# Minibinder substitutions against UPF0102 protein CVT93_04115

Target sequence: MMQRSDRGETGRIGEREAERFLHKEGLKTLDKNWRAGHREIDLIMEGVDGIHFVEVRTLRVPNIHEPFESITRKKQMLLMSAARAYLASRRLYNEAIFDIVSVVLNGDKAEIQYFPDAFSPDW

Starting binder: MRTHTYRVIARDLNKPEEVEMEFEIPVGDSPTLEELLERIRAELHRQGLVRGPTFIHMARRLPQ

Predicted complex (target, then binder):
């Protein structure tokens, strides 16, 4: 039986693959799975252009029959709120950049879709 | 008319080579990522850069 822990494992695999890819893109990991209350950020990475707040989406091709889930405006606002809290907690004034990484799993292989600076804060 | 320009890297799943395209949308448009990707796929097909199922590796907005 594929249990709920297997979906958690898929998410962990996706985040690991996303982090590996972003390291090759020149970003350095600051934090992973950062949480403060109900605020959550998958990956927080330092780049020369600022701090990237990364939302990771993982899709498993052979068995995925669910509709593709988009990043809603509500979720964008939640991520931006979390980023603001992170920056304040670290007393950082860096530019905040919001990335989306989709990790497409096909058996043992992973392919990356990278959408840097996918939306901007209005602050 | 003013536009936002994206650099797109993609691949026709039936071909080994990646393709690159610049894609423009009007500044007044505010598509979701999914809407943007569908428009990008359509333009890749219109230009003949891909003919079948398409994998978008990257879409990055270029500075103006």
């Amino acid at each position: 039986m594929m249990q709920r822990s297997d979906r958690g494992e898929t998410g962990r695999i996706g985040e690991r693959e996303a982090e590996r890819f972003l390291h090759k893109e020149g970003l350095k990991t600051l934090d992973k799975n950062w949480r403060a209350g109900h605020r959550e950020i998958d990956l927080i990475m330092e780049g020369v252009d600022g701090i990237h707040f990364v939302e990771v989406r993982t899709l498993r091709v052979p068995n995925i029959h669910e509709p593709f889930e988009s990043i809603t405006r509500k979720k964008q606002m939640l991520l931006m709120s979390a980023a603001r809290a992170y920056l304040a907690s670290r007393r950082l004034y860096n530019e905040a950049i919001f990335d989306i990484v989709s990790v497409v799993l096909n058996g043992d292989k992973a392919e990356i879709q990278y959408f840097p600076d996918a939306f901007s804060p209005d602050w | 008319m003013r536009t936002h320009t994206y650099r797109v890297i993609a691949r026709d799943l039936n071909k080994p080579e990646e393709v690159e395209m610049e894609f423009e949308i009007p500044v007044g448009d505010s598509p979701t990522l999914e809407e943007l990707l569908e428009r990008i796929r359509a333009e890749l097909h219109r230009q003949g850069l891909v003919r079948g199922p398409t994998f978008i590796h990257m879409a990055r907005r270029l500075p103006q």

All structures were modelled, and effects on binding were predicted by scoring those models rather than measured.

## Mutant 1: E to K at position 34, M to I at position 58

This mutant ranked worse than the starting binder, which remained the baseline. In the binder's helix, E34 had packed against target F68 and S70, whereas K34 kept only a hydrogen bond to S70. On binder strand 3, I58 merely grazed target Y114. The lost packing may explain the drop.

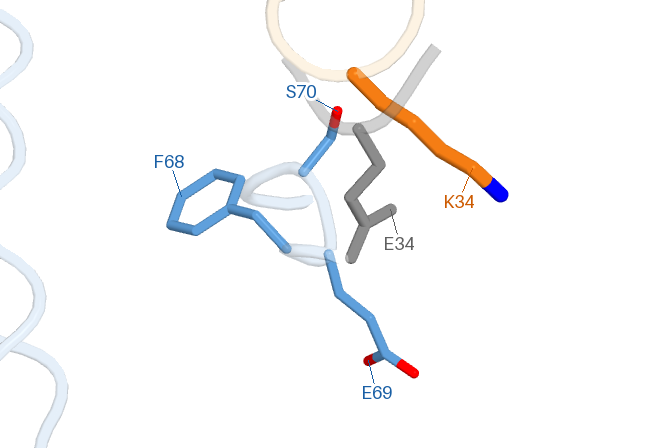
E to K at position 34 near target F68 and S70, with the old side chain gray, the new orange and target residues blue. In every panel, a dashed line is a polar contact in that particular model; only those that persist from model to model count as bonds in the text.

## Mutant 2: E to R at position 18, M to E at position 58, A to V at position 59

The calculation favored this mutant, and all three substitutions entered the baseline. V59 retained alanine's packing on target F115 and added a backbone hydrogen bond to target Y114, consistent with valine's preference for strands. E58 packed on that tyrosine, despite lying near the like-charged target E25. Loop position 18 made no lasting contact either way. Binder L33 and L37 gained target F68, while contacts with target I100 and S70 lapsed. No substitution could be credited alone.

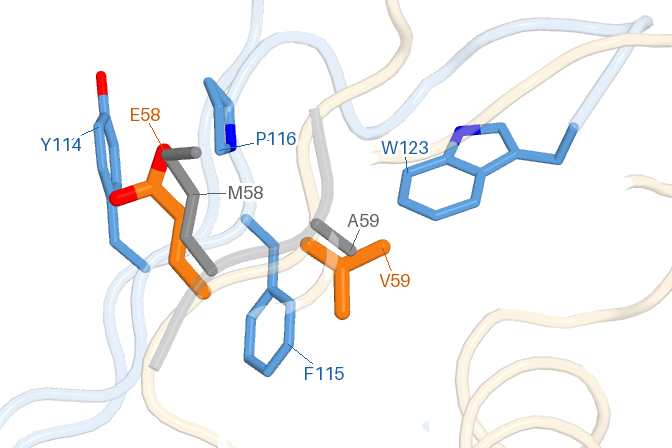
A to V at position 59 and M to E at position 58, beside target Y114, F115 and P116.

## Mutant 3: D to M at position 29, F to L at position 55, E to M at position 58

The mutant scored far below the baseline. On strand 3, F55 had covered target V104, E111, I112 and Q113; the smaller leucine reached only E111 and Q113, suggesting an underfilled hydrophobic patch. M58 still packed on target Y114, and loop position 29 lost only a marginal contact.

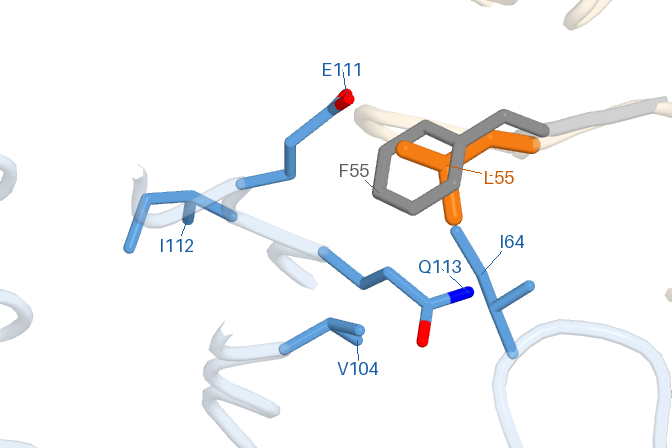
F to L at position 55, with target V104, E111, I112 and Q113.

## Mutant 4: I to E at position 25, L to E at position 33, I to T at position 56

This combination was strongly disfavored, and no reliable pose emerged. Loop residue L33 had rested on target F68, F115 and W123, an aromatic surface poorly suited to a charge. I25, on strand 2, had hardly met the target, and I56 had bonded to target Q113 through the backbone, so polar replacements there may instead have disturbed the binder's fold.

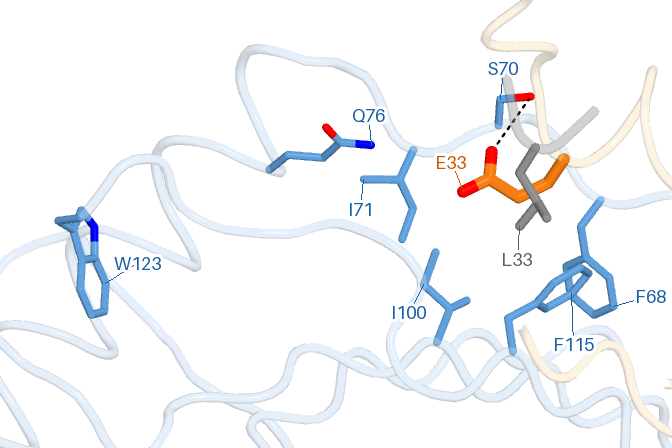
L to E at position 33, near target F68, F115 and W123.

## Mutant 5: L to D at position 33, R to H at position 60

These substitutions underperformed badly in silico, leaving the binding mode uncertain. Aspartate again put a charge where leucine had met aromatic rings. On strand 3, R60 had formed a salt bridge with target E25 and packed on target P116; the shorter, mostly neutral histidine was unlikely to replace it.

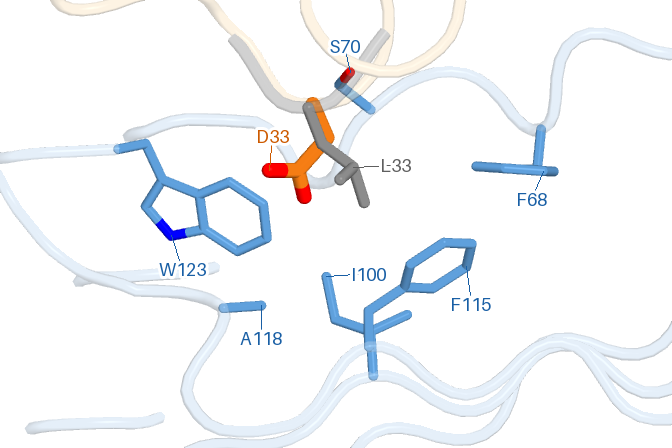
L to D at position 33, overlaid on the baseline pose near target F68, F115 and W123.

## Mutant 6: S to H at position 30, F to M at position 55

The pair ranked worse than the baseline. In the loop, H30 preserved serine's hydrogen bond to the backbone of target P121. M55 lost target I112, perhaps because a flexible chain covered the patch less fully than a ring. A new salt bridge from binder R61 to target D122 did not compensate.

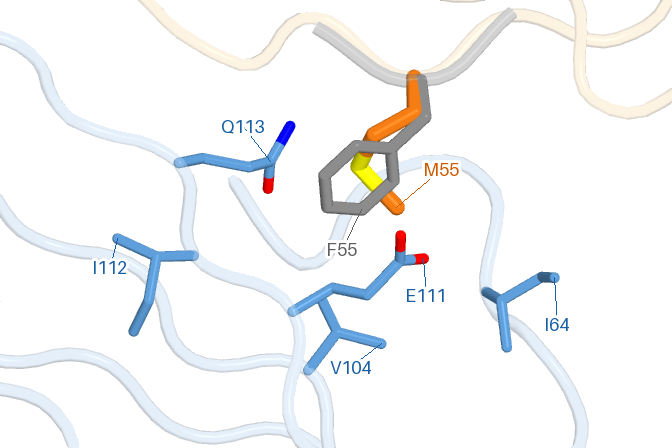
F to M at position 55, beside target V104, E111, I112 and Q113.

## Mutant 7: L to F at position 37, F to L at position 55, I to G at position 56

The calculation heavily disfavored this mutant and could not place it confidently. Helix residue L37 had fitted against target F68 and F115, where phenylalanine may have been too bulky. Position 55 again lost its ring, and glycine plausibly loosened the strand at its bond to target Q113.

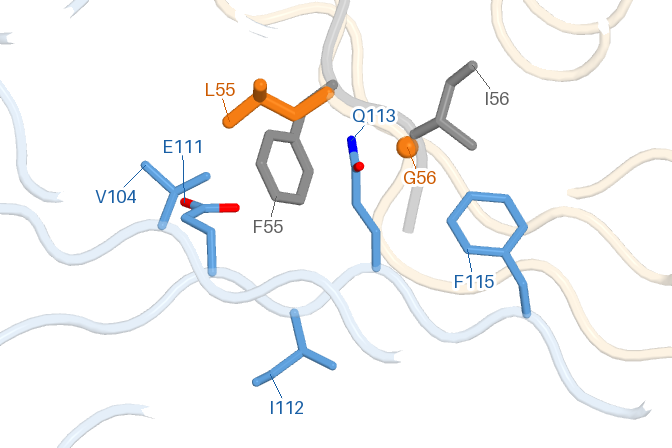
F to L at position 55 and I to G at position 56, near target V104, I112 and Q113.

## Mutant 8: T to V at position 32, L to Y at position 36

This mutant outperformed the baseline in silico and replaced it. Loop residue T32 had made no persistent contact. In a shifted pose, V32 packed among target F68, I71, I100, F115 and A118 and formed a backbone hydrogen bond with I71. Exchanging a hydroxyl for a methyl probably suited this nonpolar pocket. In the helix, Y36 gave up leucine's contact with target W123.

Binder L33 left the aromatic surface for target R73, with which binder D29 now formed a salt bridge. Binder S30 bonded to the backbone of target A118, and binder E58 moved clear of target E25.

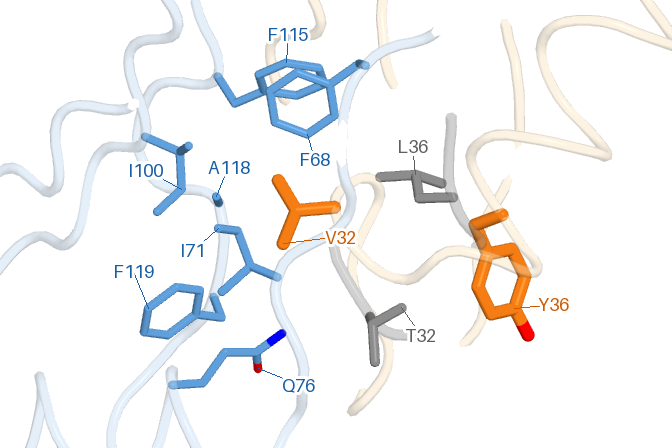
T to V at position 32 and L to Y at position 36, with the old binder overlaid on the new pose near target F68, I71, I100 and F115.

## Mutant 9: R to K at position 11, E to L at position 58

Together, these substitutions were expected to hurt binding. On strand 1, R11 had formed a salt bridge with target E111, which the shorter lysine failed to maintain despite its charge. L58 added target P116 to its packing on target Y114, apparently too little to offset that loss.

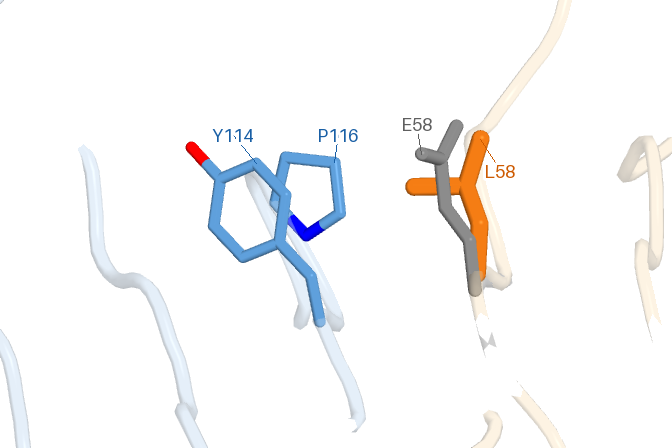
E to L at position 58, beside target Y114 and P116.

## Mutant 10: L to M at position 13, E to D at position 58

The result scored below the baseline. Loop position 13 only traded a glancing contact with target H65 for one with target I64. D58, a methylene shorter than glutamate, scarcely reached target Y114, suggesting that length mattered there.

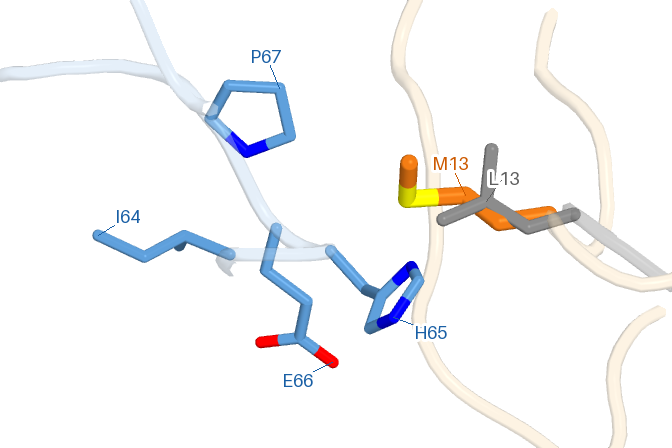
L to M at position 13, near target I64 and H65.

## Mutant 11: L to I at position 33, V to W at position 59

This mutant ranked much worse and lacked a dependable pose. V59 had sat against target F115 within the paired strands, where tryptophan may not have fitted. Isoleucine's branching could also have altered the loop where L33 had met target R73.

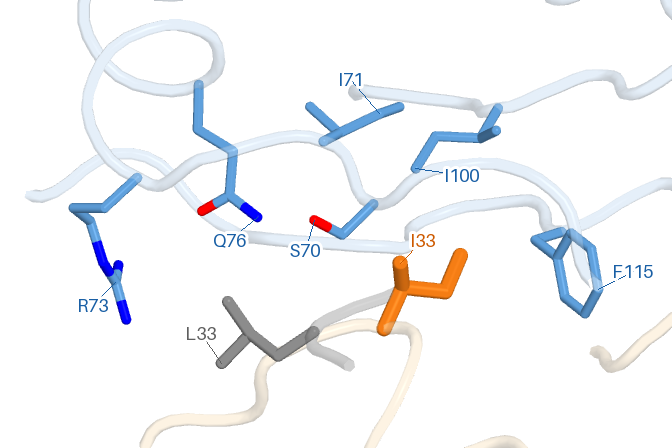
L to I at position 33, near target I71, R73 and F115.

## Mutant 12: V to D at position 59, R to F at position 60

A large loss was predicted, with no convincing complex. Aspartate, a poor strand former, put a charge where valine had packed on target F115. Phenylalanine could not reproduce the salt bridge from R60 to target E25.

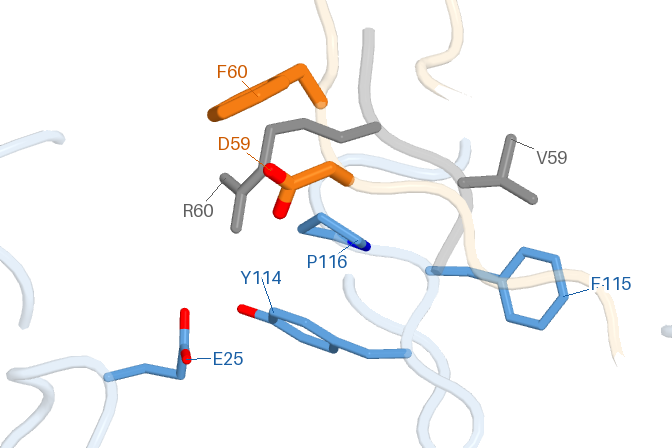
V to D at position 59 and R to F at position 60, overlaid on the baseline pose near target E25 and F115.

## Mutant 13: V to T at position 32, V to A at position 59

The double reversion scored far below the baseline. A59 kept valine's contacts with target Y114 and F115, but T32 lost the entire pocket and the bond to target I71. The pose shifted, breaking the salt bridge between binder D29 and target R73. This pointed to position 32, although it was not tested alone.

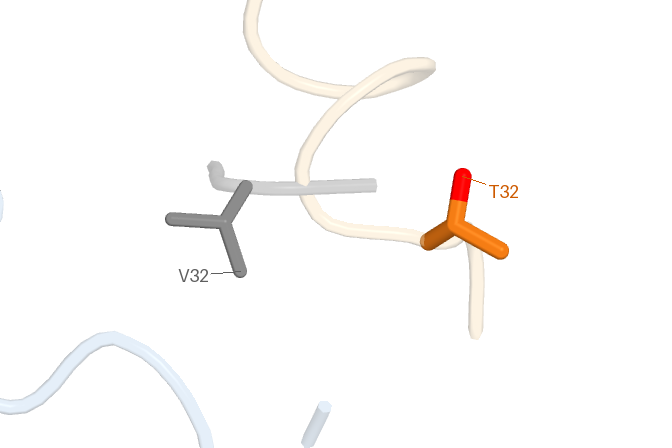
V to T at position 32, with the old binder overlaid on the new pose.

## Mutant 14: F to V at position 55, I to R at position 56, V to N at position 59

The calculation strongly disfavored this set, and its placement was unresolved. Valine offered less surface than F55 had presented to target V104 and I112. Arginine and asparagine replaced two strand-favoring residues, possibly weakening the pairing with target Q113 and Y114.

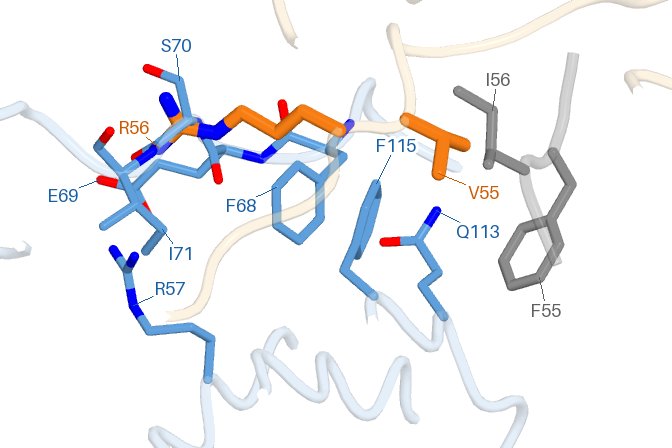
F to V at position 55 and I to R at position 56, overlaid on the baseline pose with target Q113 and F115.

## Mutant 15: L to I at position 33, E to D at position 34, I to Q at position 56

This mutant fell far short in silico, without a trustworthy pose. L33 had packed on target R73, E34 on target S70, and I56 had bonded to target Q113. These contacts did not explain so large a drop from fairly mild changes, though aspartate may have weakened the helix and glutamine the strand.

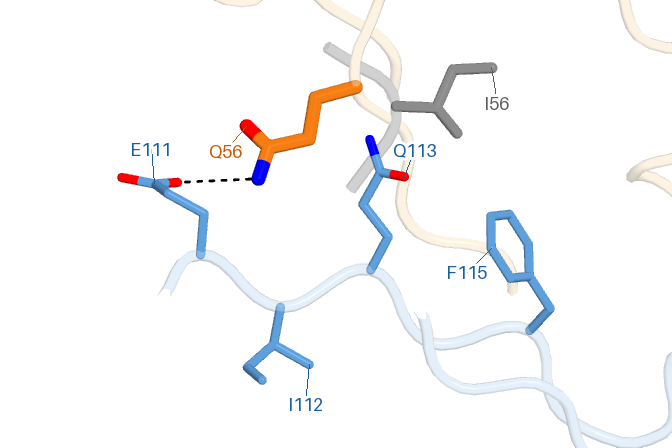
I to Q at position 56, near target Q113 and F115.

## Mutant 16: D to N at position 29, R to N at position 61

The mutant ranked about level with the baseline, which was retained. N29 turned the salt bridge with target R73 into a hydrogen bond. At the end of strand 3, N61 lost arginine's salt bridge with target D117, while binder R41 gained packing on target E66. Neither bridge appeared essential.

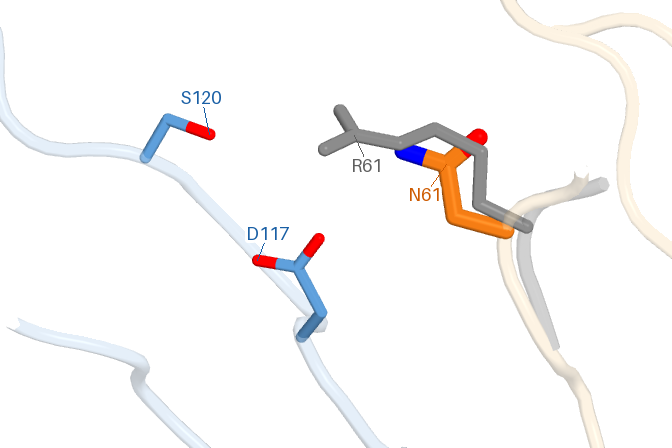
R to N at position 61, near target D117 and S120.

## The best design and what the predictions favor

Mutant 8 was the best overall, ranking far better than the start with a confidently modelled interface. It carried R18, V32, Y36, E58 and V59.

Final binder: MRTHTYRVIARDLNKPERVEMEFEIPVGDSPVLEEYLERIRAELHRQGLVRGPTFIHEVRRLPQ

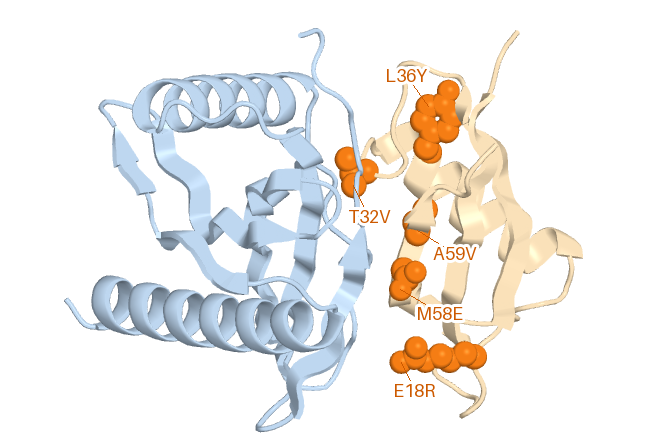
The final complex, with the target pale blue, the binder pale orange and the substituted side chains as orange spheres.

Most substitutions were tested in combination, so single-position preferences remain inferences. The predictions favor a binder strand, positions 55 to 59, paired with target Q113 and Y114. It wants an aromatic ring at 55 over target V104 and I112, a strand-forming residue at 56, enough length at 58 to reach target Y114, and a compact hydrophobic residue at 59 against target F115.

They also favor valine at binder position 32 in the pocket formed by target F68, I71, I100, F115 and A118, supported by leucines at 33 and 37. Arginines at 11 and 60 supply salt bridges to target E111 and E25, whereas the charges at 29 and 61 seem dispensable.

The changes to avoid, by these calculations, are polar residues at 32, 56 or 59, acids at 33, smaller side chains at 55, and large rings at 37 or 59.